Client: A phenylalanine sits in a loop of my target, a bacterial DUF1579 domain-containing protein, at a site rich in methionines. How does my nanobody meet it?

Target sequence: MQTEQQKEHAWLMKLCGDWTSKGEMAGEPGKPAETWESTERVSPVGDIWVQCEGRTEMKDGTIGTTVMTLGYDPATKEFVGNFIASMMTHMWIYEGALDAAEKVLTLNTEGPDFGKPGTYAKYKDVIEIIDDDHRTLTSWMHTDDGNWNQIMRADYSRKK

Starting nanobody: DVQLVESGGGLVQPGGSLRLSCAASGFDANSYGLGWFRQAPGKEREFIGAIIALDFLAFYAVSVKGRFTISRDNSKNTLYLQMNSLRPEDTAVYYCAAISMSRNPEYRNKAYWGQGTLVTVSS

Here is the predicted structure of the unmutated complex.
Amino acid sequence: MQTEQQKEHAWLMKLCGDWTSKGEMAGEPGKPAETWESTERVSPVGDIWVQCEGRTEMKDGTIGTTVMTLGYDPATKEFVGNFIASMMTHMWIYEGALDAAEKVLTLNTEGPDFGKPGTYAKYKDVIEIIDDDHRTLTSWMHTDDGNWNQIMRADYSRKK
Amino acid sequence: DVQLVESGGGLVQPGGSLRLSCAASGFDANSYGLGWFRQAPGKEREFIGAIIALDFLAFYAVSVKGRFTISRDNSKNTLYLQMNSLRPEDTAVYYCAAISMSRNPEYRNKAYWGQGTLVTVSS
Repeated sequence: MQTEQQKEHAWLMKLCGDWTSKGEMAGEPGKPAETWESTERVSPVGDIWVQCEGRTEMKDGTIGTTVMTLGYDPATKEFVGNFIASMMTHMWIYEGALDAAEKVLTLNTEGPDFGKPGTYAKYKDVIEIIDDDHRTLTSWMHTDDGNWNQIMRADYSRKK
Repeated sequence: DVQLVESGGGLVQPGGSLRLSCAASGFDANSYGLGWFRQAPGKEREFIGAIIALDFLAFYAVSVKGRFTISRDNSKNTLYLQMNSLRPEDTAVYYCAAISMSRNPEYRNKAYWGQGTLVTVSS
């Protein structure tokens, strides 16, 4: 008899805990990349979902908050979820897969193509577990030439 | 009403720098991505870059990557474009744009444009 929790749900539970992160975007030539620091608390919802609540002090002193919710649907064998942020009204909807080594979760989504207003582009967010206390999040946009351009990277360290 | 007003254009020598400003009003900036475009004489409008989630995520066209930087001052609702190492081919009218992030097909074609500011790079 199958239990309610699958191994994919258990993989997500590895993300639970309190984290600090350092984000980075490609910066100006001859200057350091622009960086920011955030905190994130990852909590289980039952034993089959995680909710990742991020917090960043913005340059103007206001607090930006983010929520990423991740799960796994055994019927479709896909990871599912979404991402929202206090500074934008677009909800990013995920469908994803874990690699064979069970280290890299790729979350596919779509959203506005800002270079072509009125159209959508393919995006992906990639979570890689490095070890028990370190992981990365990278965000990518698919371009018309068939390449993926990285638009953001964040390095997470577990608190304590 | 949505208003976008660019300023800071002018004449600059090759290799110089210039900072453009875009004052934005009349809309919820959280519902729009803010970006810069340019149009050289006789050419179609070209994407430069955009910033979303206030100043959390930025995208740049390959042609300007490493030379141009987009930033935003949320307290003044102002978008900036810092242009360094300017070349004669950067000569164009520069436009600020507010680009809809709506999922609804009836609204996702909405983009609001400023009137533009001319940048001329010449010796």

Consultant: That is target Phe114, numbering each chain sequentially rather than by an antibody scheme. Binder Phe47, Ala50, Ile52, Phe59, Ile99 and Met101 surround it, while CDR1 lies along target Met87, Met88 and Thr89. All structures and outcomes here are computed predictions, with nothing measured experimentally.

Client: What comes of changing binder Gly33 to Asp, Ser100 to Glu and Ser102 to Arg?

Consultant: Predicted affinity falls. Originally, Gly33 and Ser100 graze target Phe114 and Pro112, and Ser102 has a backbone hydrogen bond with target Tyr120. The variant cannot be placed reliably, perhaps because acids suit those nonpolar neighbors poorly.

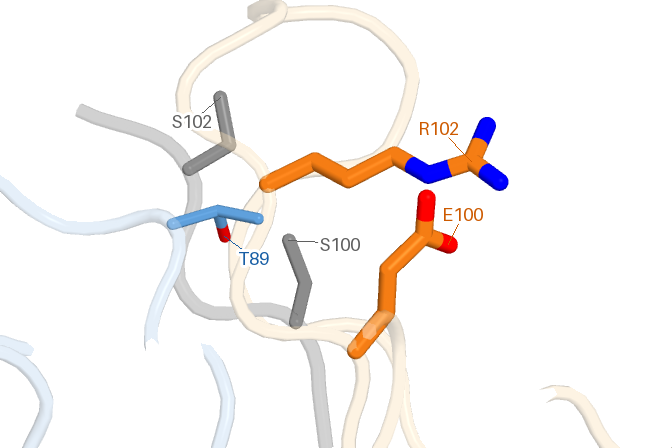
Binder Ser102 to Arg and Ser100 to Glu near target Thr89, with old side chains gray, new ones orange and target residues blue. Only one of the repeated predictions is pictured each time, with dashes for its possible hydrogen bonds; the text follows the consensus of the predictions, so the two can differ.

Client: And Ile52 to Arg with Ser102 to Ile?

Consultant: This ranks lower than the start, with no dependable binding geometry. Ile52 rests against target Phe114, where a charged side chain plausibly fits badly, though Ile102 may contribute.

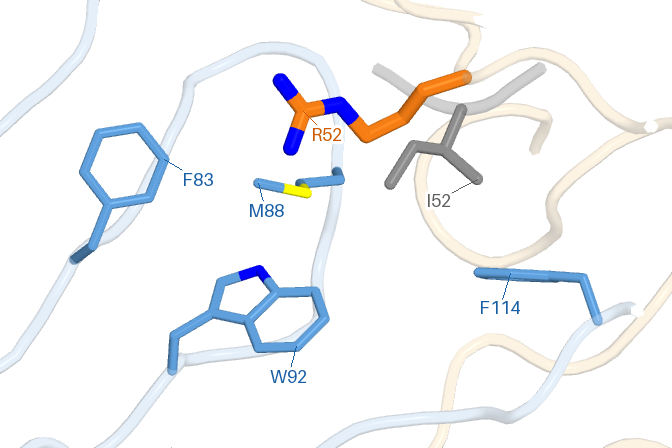
Ile52 to Arg, overlaid on the earlier pose, with target Phe83, Met88, Trp92 and Phe114.

Client: What about Ala58 to Tyr, Met101 to Phe and Ser102 to Trp?

Consultant: The step is computed to be unfavorable, and its placement is uncertain. Flexible Met101 fits among target Met88, His90, Pro112 and Phe114, while Ala58 skims target Met25. The rigid rings may be hard to accommodate.

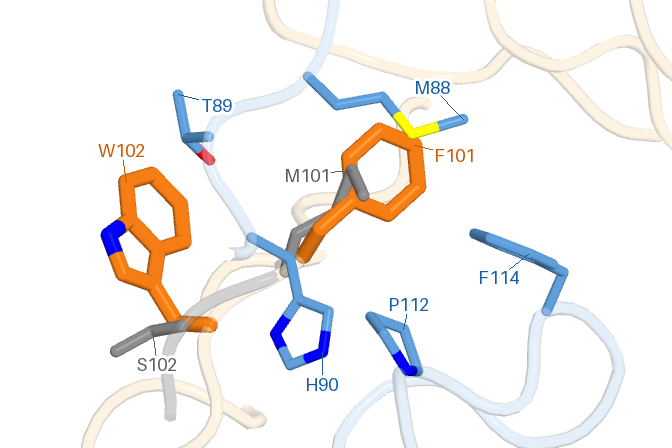
Met101 to Phe and Ser102 to Trp, with target Met88, Thr89, His90, Pro112 and Phe114.

Client: Ile99 to Val with Asn109 to Arg?

Consultant: It is less likely to bind, by the model. Ile99 contacts target Phe114 and Pro117, and Asn109 meets target Gly118. Shortening one and enlarging the other could spoil that fit, but no reliable complex emerges to show how.

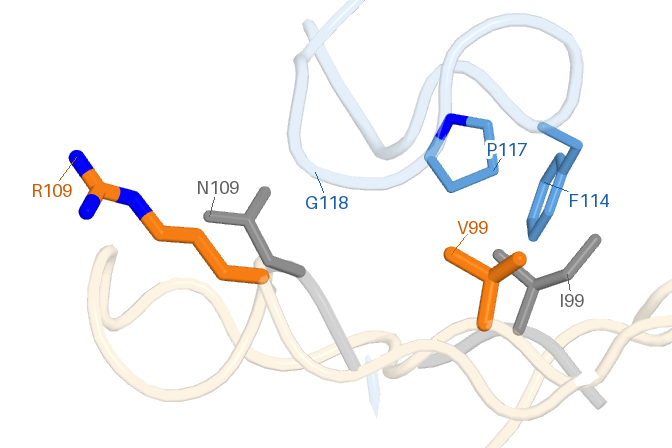
Ile99 to Val and Asn109 to Arg, with target Phe114, Pro117 and Gly118.

Client: How do Asn30 to Arg and Asn104 to Ser fare?

Consultant: Predicted affinity rises sharply, making this the current lead. Arg30 keeps asparagine's packing against target Met87 and Met88 and its backbone hydrogen bond with Thr89. Position 104 has no lasting contact either way. Binder Phe37 gains target Gly115, but the contacts hardly explain so large a gain.

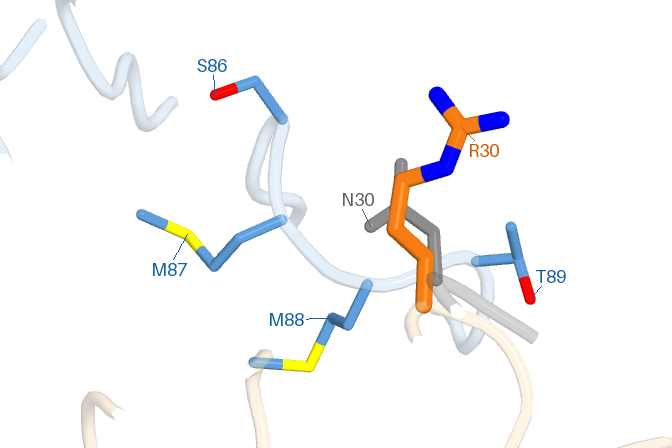
Asn30 to Arg, with target Ser86, Met87, Met88 and Thr89.

Client: Arg30 to Phe, Asp55 to Lys and Leu57 to Ile?

Consultant: That ranks lower than the current lead. Phe30 preserves arginine's contacts. Position 55 trades target Lys59 for packing against Met58 and a salt bridge with Asp60. Ile57 gives up leucine's contact with target Met25 and only brushes Ile151, a possible cost.

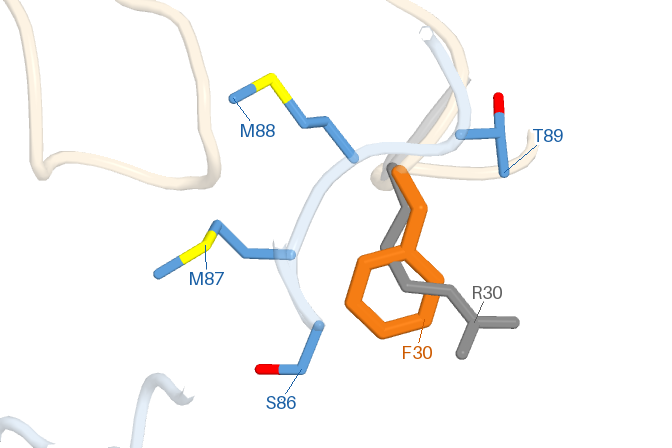
Arg30 to Phe, with target Ser86, Met87, Met88 and Thr89.

Client: What about Ala53 to Ile and Asn109 to Pro?

Consultant: This is expected to be a much weaker binder, with no settled placement. Ala53 touches target Met87. In the current lead, Asn109 contacts target Pro112, Gly118 and Tyr120 and hydrogen-bonds to the Gly118 and Thr119 backbone. Proline, rigid and lacking an amide hydrogen, could disrupt that network.

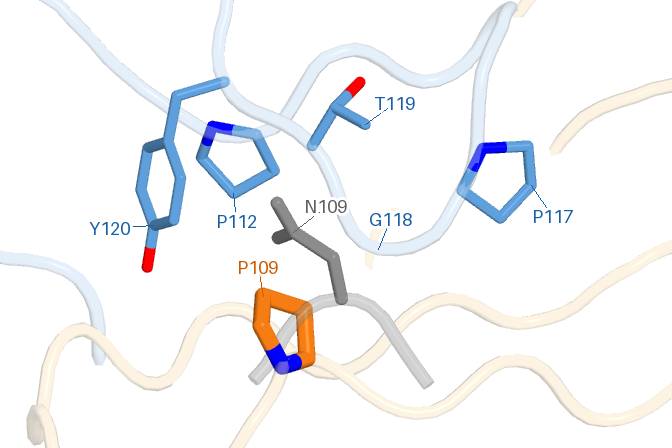
Asn109 to Pro, with target Pro112, Pro117, Gly118, Thr119 and Tyr120.

Client: Gly33 to Leu with Met101 to Val?

Consultant: Predicted affinity falls steeply, and the model finds no convincing complex. Leucine may crowd target Phe114, which glycine just grazes, while valine may lack methionine's reach across target His90, Pro112 and Phe114.

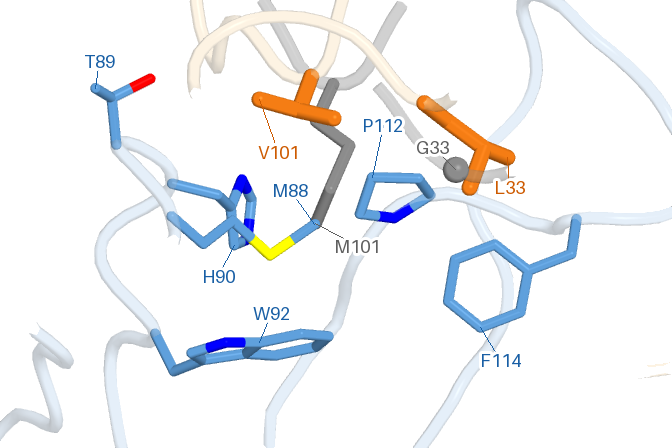
Met101 to Val and Gly33 to Leu, with target Met88, Thr89, His90, Trp92, Pro112 and Phe114.

Client: And Ser31 to Gly, Ile52 to Met and Leu57 to Phe?

Consultant: The ranking is about level, so the current lead stays. Met52 still meets target Phe114, and Phe57 keeps target Met25 while adding Met152. However, Ser31's hydrogen bond to target Thr89 disappears, as does binder Phe37's contact with target Gly115. Gains and losses may cancel.

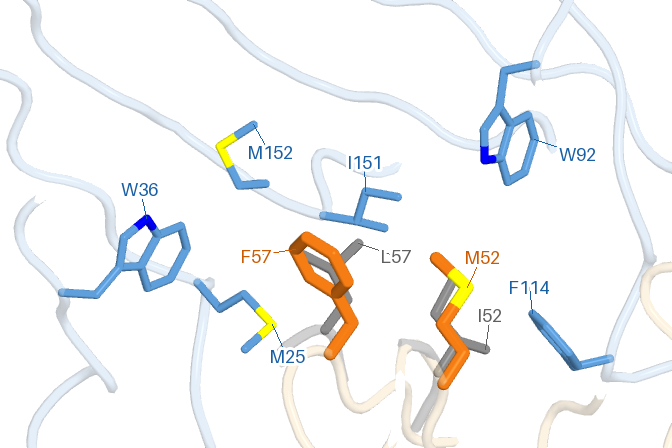
Leu57 to Phe and Ile52 to Met, with target Met25, Trp36, Trp92, Phe114, Ile151 and Met152.

Client: Ala53 to Val with Ile99 to Leu?

Consultant: The pair is computed to be strongly unfavorable, leaving no trustworthy geometry. Ala53 lies against target Met87, and Ile99 against target Phe114 and Pro117. Both substitutions remain hydrophobic, suggesting that size or branching matters at one position or both.

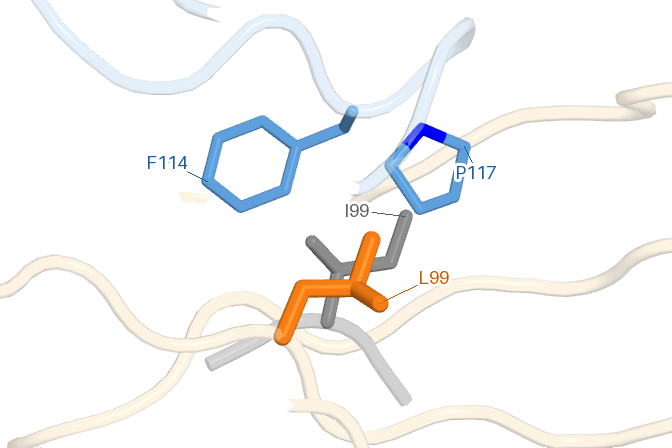
Ile99 to Leu, with target Phe114 and Pro117.

Client: What happens with Arg30 to Asn, Ala53 to Phe and Met101 to Arg?

Consultant: The design is far less likely to bind, by the model, and its contacts are unresolved. It undoes an accepted substitution, adds bulk beside target Met87 and puts charge where methionine meets target Pro112 and Phe114. Any of these could hurt.

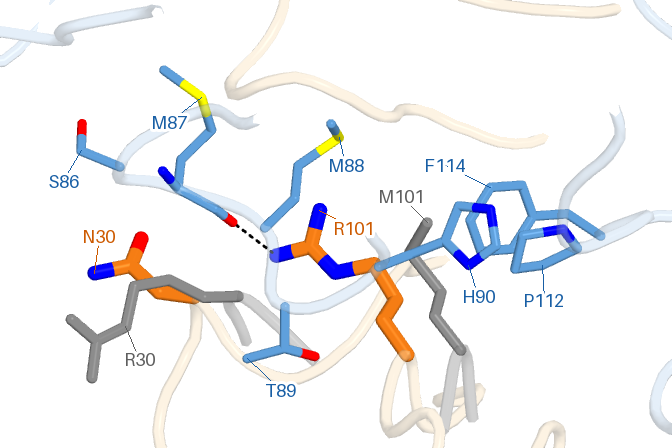
Met101 to Arg and Arg30 to Asn, with target Ser86 through His90, Pro112 and Phe114.

Client: Asp28 to Thr, Arg108 to Tyr and Lys110 to Ser?

Consultant: This ranks higher and becomes the current lead. Position 28 still has no stable contact, Tyr108 loses arginine's packing against target Tyr120, and Ser110 newly skims target Pro117 and Gly118. The benefit may be indirect: binder Arg30 now hydrogen-bonds to target Ser86's backbone, and binder Arg103 gains a salt bridge with target Glu110 and a backbone hydrogen bond with Tyr120. Binder Asn109, though, stops packing against target Gly118.

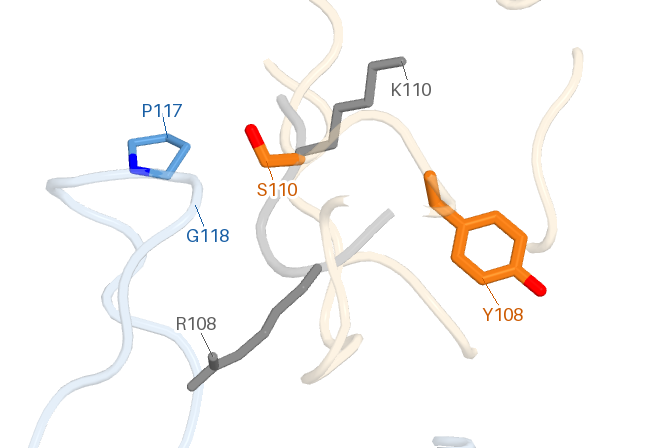
Arg108 to Tyr and Lys110 to Ser, with the old binder overlaid on the new pose, beside target Pro117 and Gly118.

Client: How about Arg30 to Met, Ser31 to Asn and Ser110 to Tyr?

Consultant: Predicted affinity falls a long way, with no clear docking position. Methionine cannot replace arginine's side-chain bond to target Ser86, Asn31 may disturb serine's bond to target Thr89, and Tyr110 may crowd target Pro117.

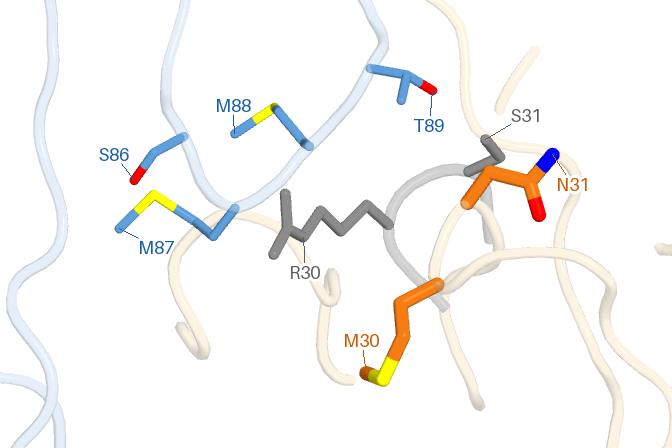
Arg30 to Met and Ser31 to Asn, overlaid on the earlier pose, with target Ser86 through Thr89.

Client: Arg30 to Phe with Phe56 to Val?

Consultant: It ranks far lower and cannot be placed with confidence. Phe30 cannot bond to target Ser86 as arginine does, but an earlier Phe30 variant still docks. That casts suspicion on shrinking Phe56, which rests against target Trp36 and Met58, without isolating it.

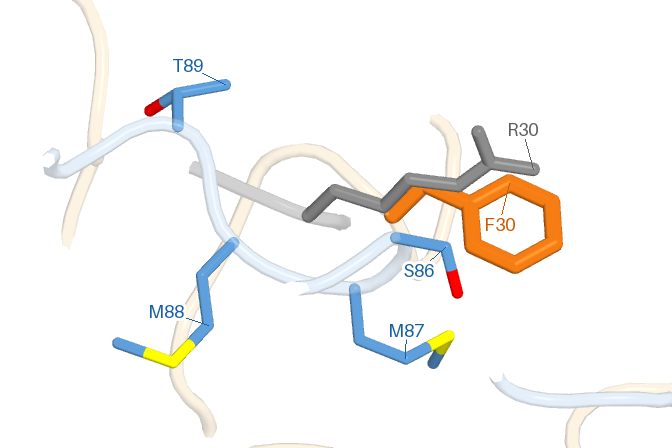
Arg30 to Phe, beside target Ser86 through Thr89.

Client: And Arg30 to Tyr with Arg103 to Asn?

Consultant: This is expected to be a weaker binder. Tyr30 retains target Met87, Met88 and Thr89 but loses Ser86. Asn103 exchanges target Glu110 and Tyr120 for His90 and hydrogen bonds to the Thr89 and Met91 backbone. These and nearby new contacts apparently fail to compensate.

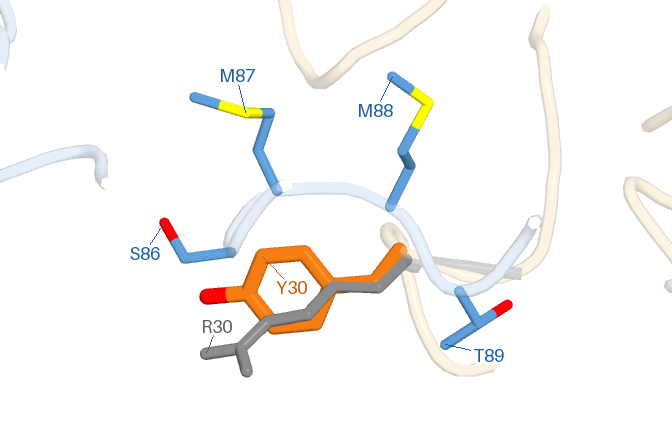
Arg30 to Tyr, with target Ser86 through Thr89.

Client: Tyr108 to Arg with Ala111 to His?

Consultant: The step is computed to be favorable and becomes the current lead. Arg108 regains target Tyr120, and His111 meets target Pro117 as alanine does, perhaps offering more surface. Binder Ser102 now makes a backbone hydrogen bond with Tyr120 in place of binder Arg103, which leaves target Glu110 for His90. Either substitution could be responsible.

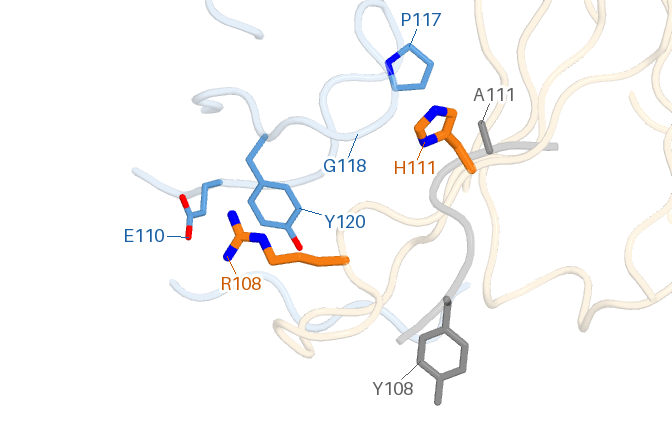
Ala111 to His and Tyr108 to Arg, with target Glu110, Pro117, Gly118 and Tyr120.

Client: What about Ala53 to Leu and Ala58 to Leu?

Consultant: Predicted affinity falls sharply. Leu53 reaches target Met88 as well as Met87, and Leu58 presses against target Met25, which alanine only brushes. Despite further new contacts, binder Leu57 loses Met25, binder Arg103 loses packing against target Met91, and binder Arg30 loses a backbone bond to target Thr89. The bulk may displace better-fitting neighbors.

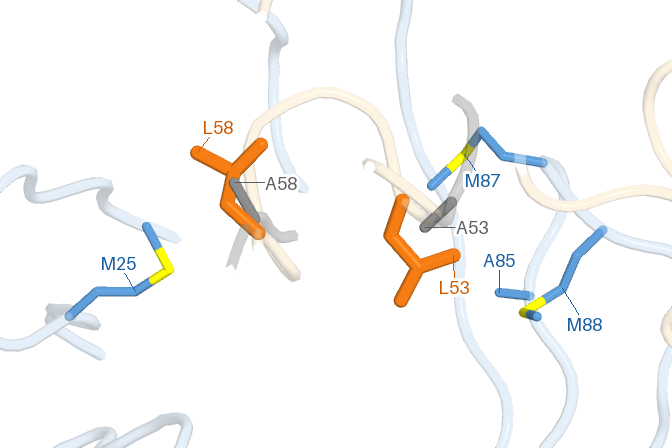
Ala53 to Leu and Ala58 to Leu, with target Met25, Ala85, Met87 and Met88.

Client: Which design comes out best overall?

Consultant: The one carrying Asp28 to Thr, Asn30 to Arg, Asn104 to Ser, Lys110 to Ser and Ala111 to His. It ranks far above the start, with moderate confidence in its predicted interface.

Final sequence: DVQLVESGGGLVQPGGSLRLSCAASGFTARSYGLGWFRQAPGKEREFIGAIIALDFLAFYAVSVKGRFTISRDNSKNTLYLQMNSLRPEDTAVYYCAAISMSRSPEYRNSHYWGQGTLVTVSS

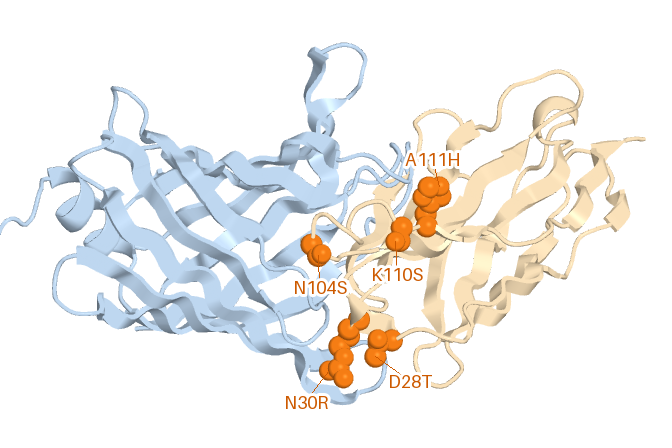
The final complex, with the target pale blue, the binder pale orange and side chains differing from the start as orange spheres.

Client: So what does this target want from a binder?

Consultant: The predictions favor close hydrophobic packing around target Phe114, from binder Phe47, Ala50, Ile52, Phe59, Ile99 and Met101. Binder Phe56 and Leu57 extend it over target Trp36, Met58 and Met25, and methionine at 52 and phenylalanine at 57 appear tolerated. The favored design pairs binder Arg30 and Ser31 with the target's Ser86 to Thr89 loop through hydrogen bonds, and lays binder Arg103, Arg108 and His111 against target His90, Tyr120 and Pro117, respectively.

Because substitutions come in groups, single-position rules are inferences. Still, the predictions favor keeping binder Gly33, Ala53 and Ala58 small, preserving the shapes of Ile99, Met101 and Asn109, and avoiding bulk at binder Ser102 or new charge beside target Phe114.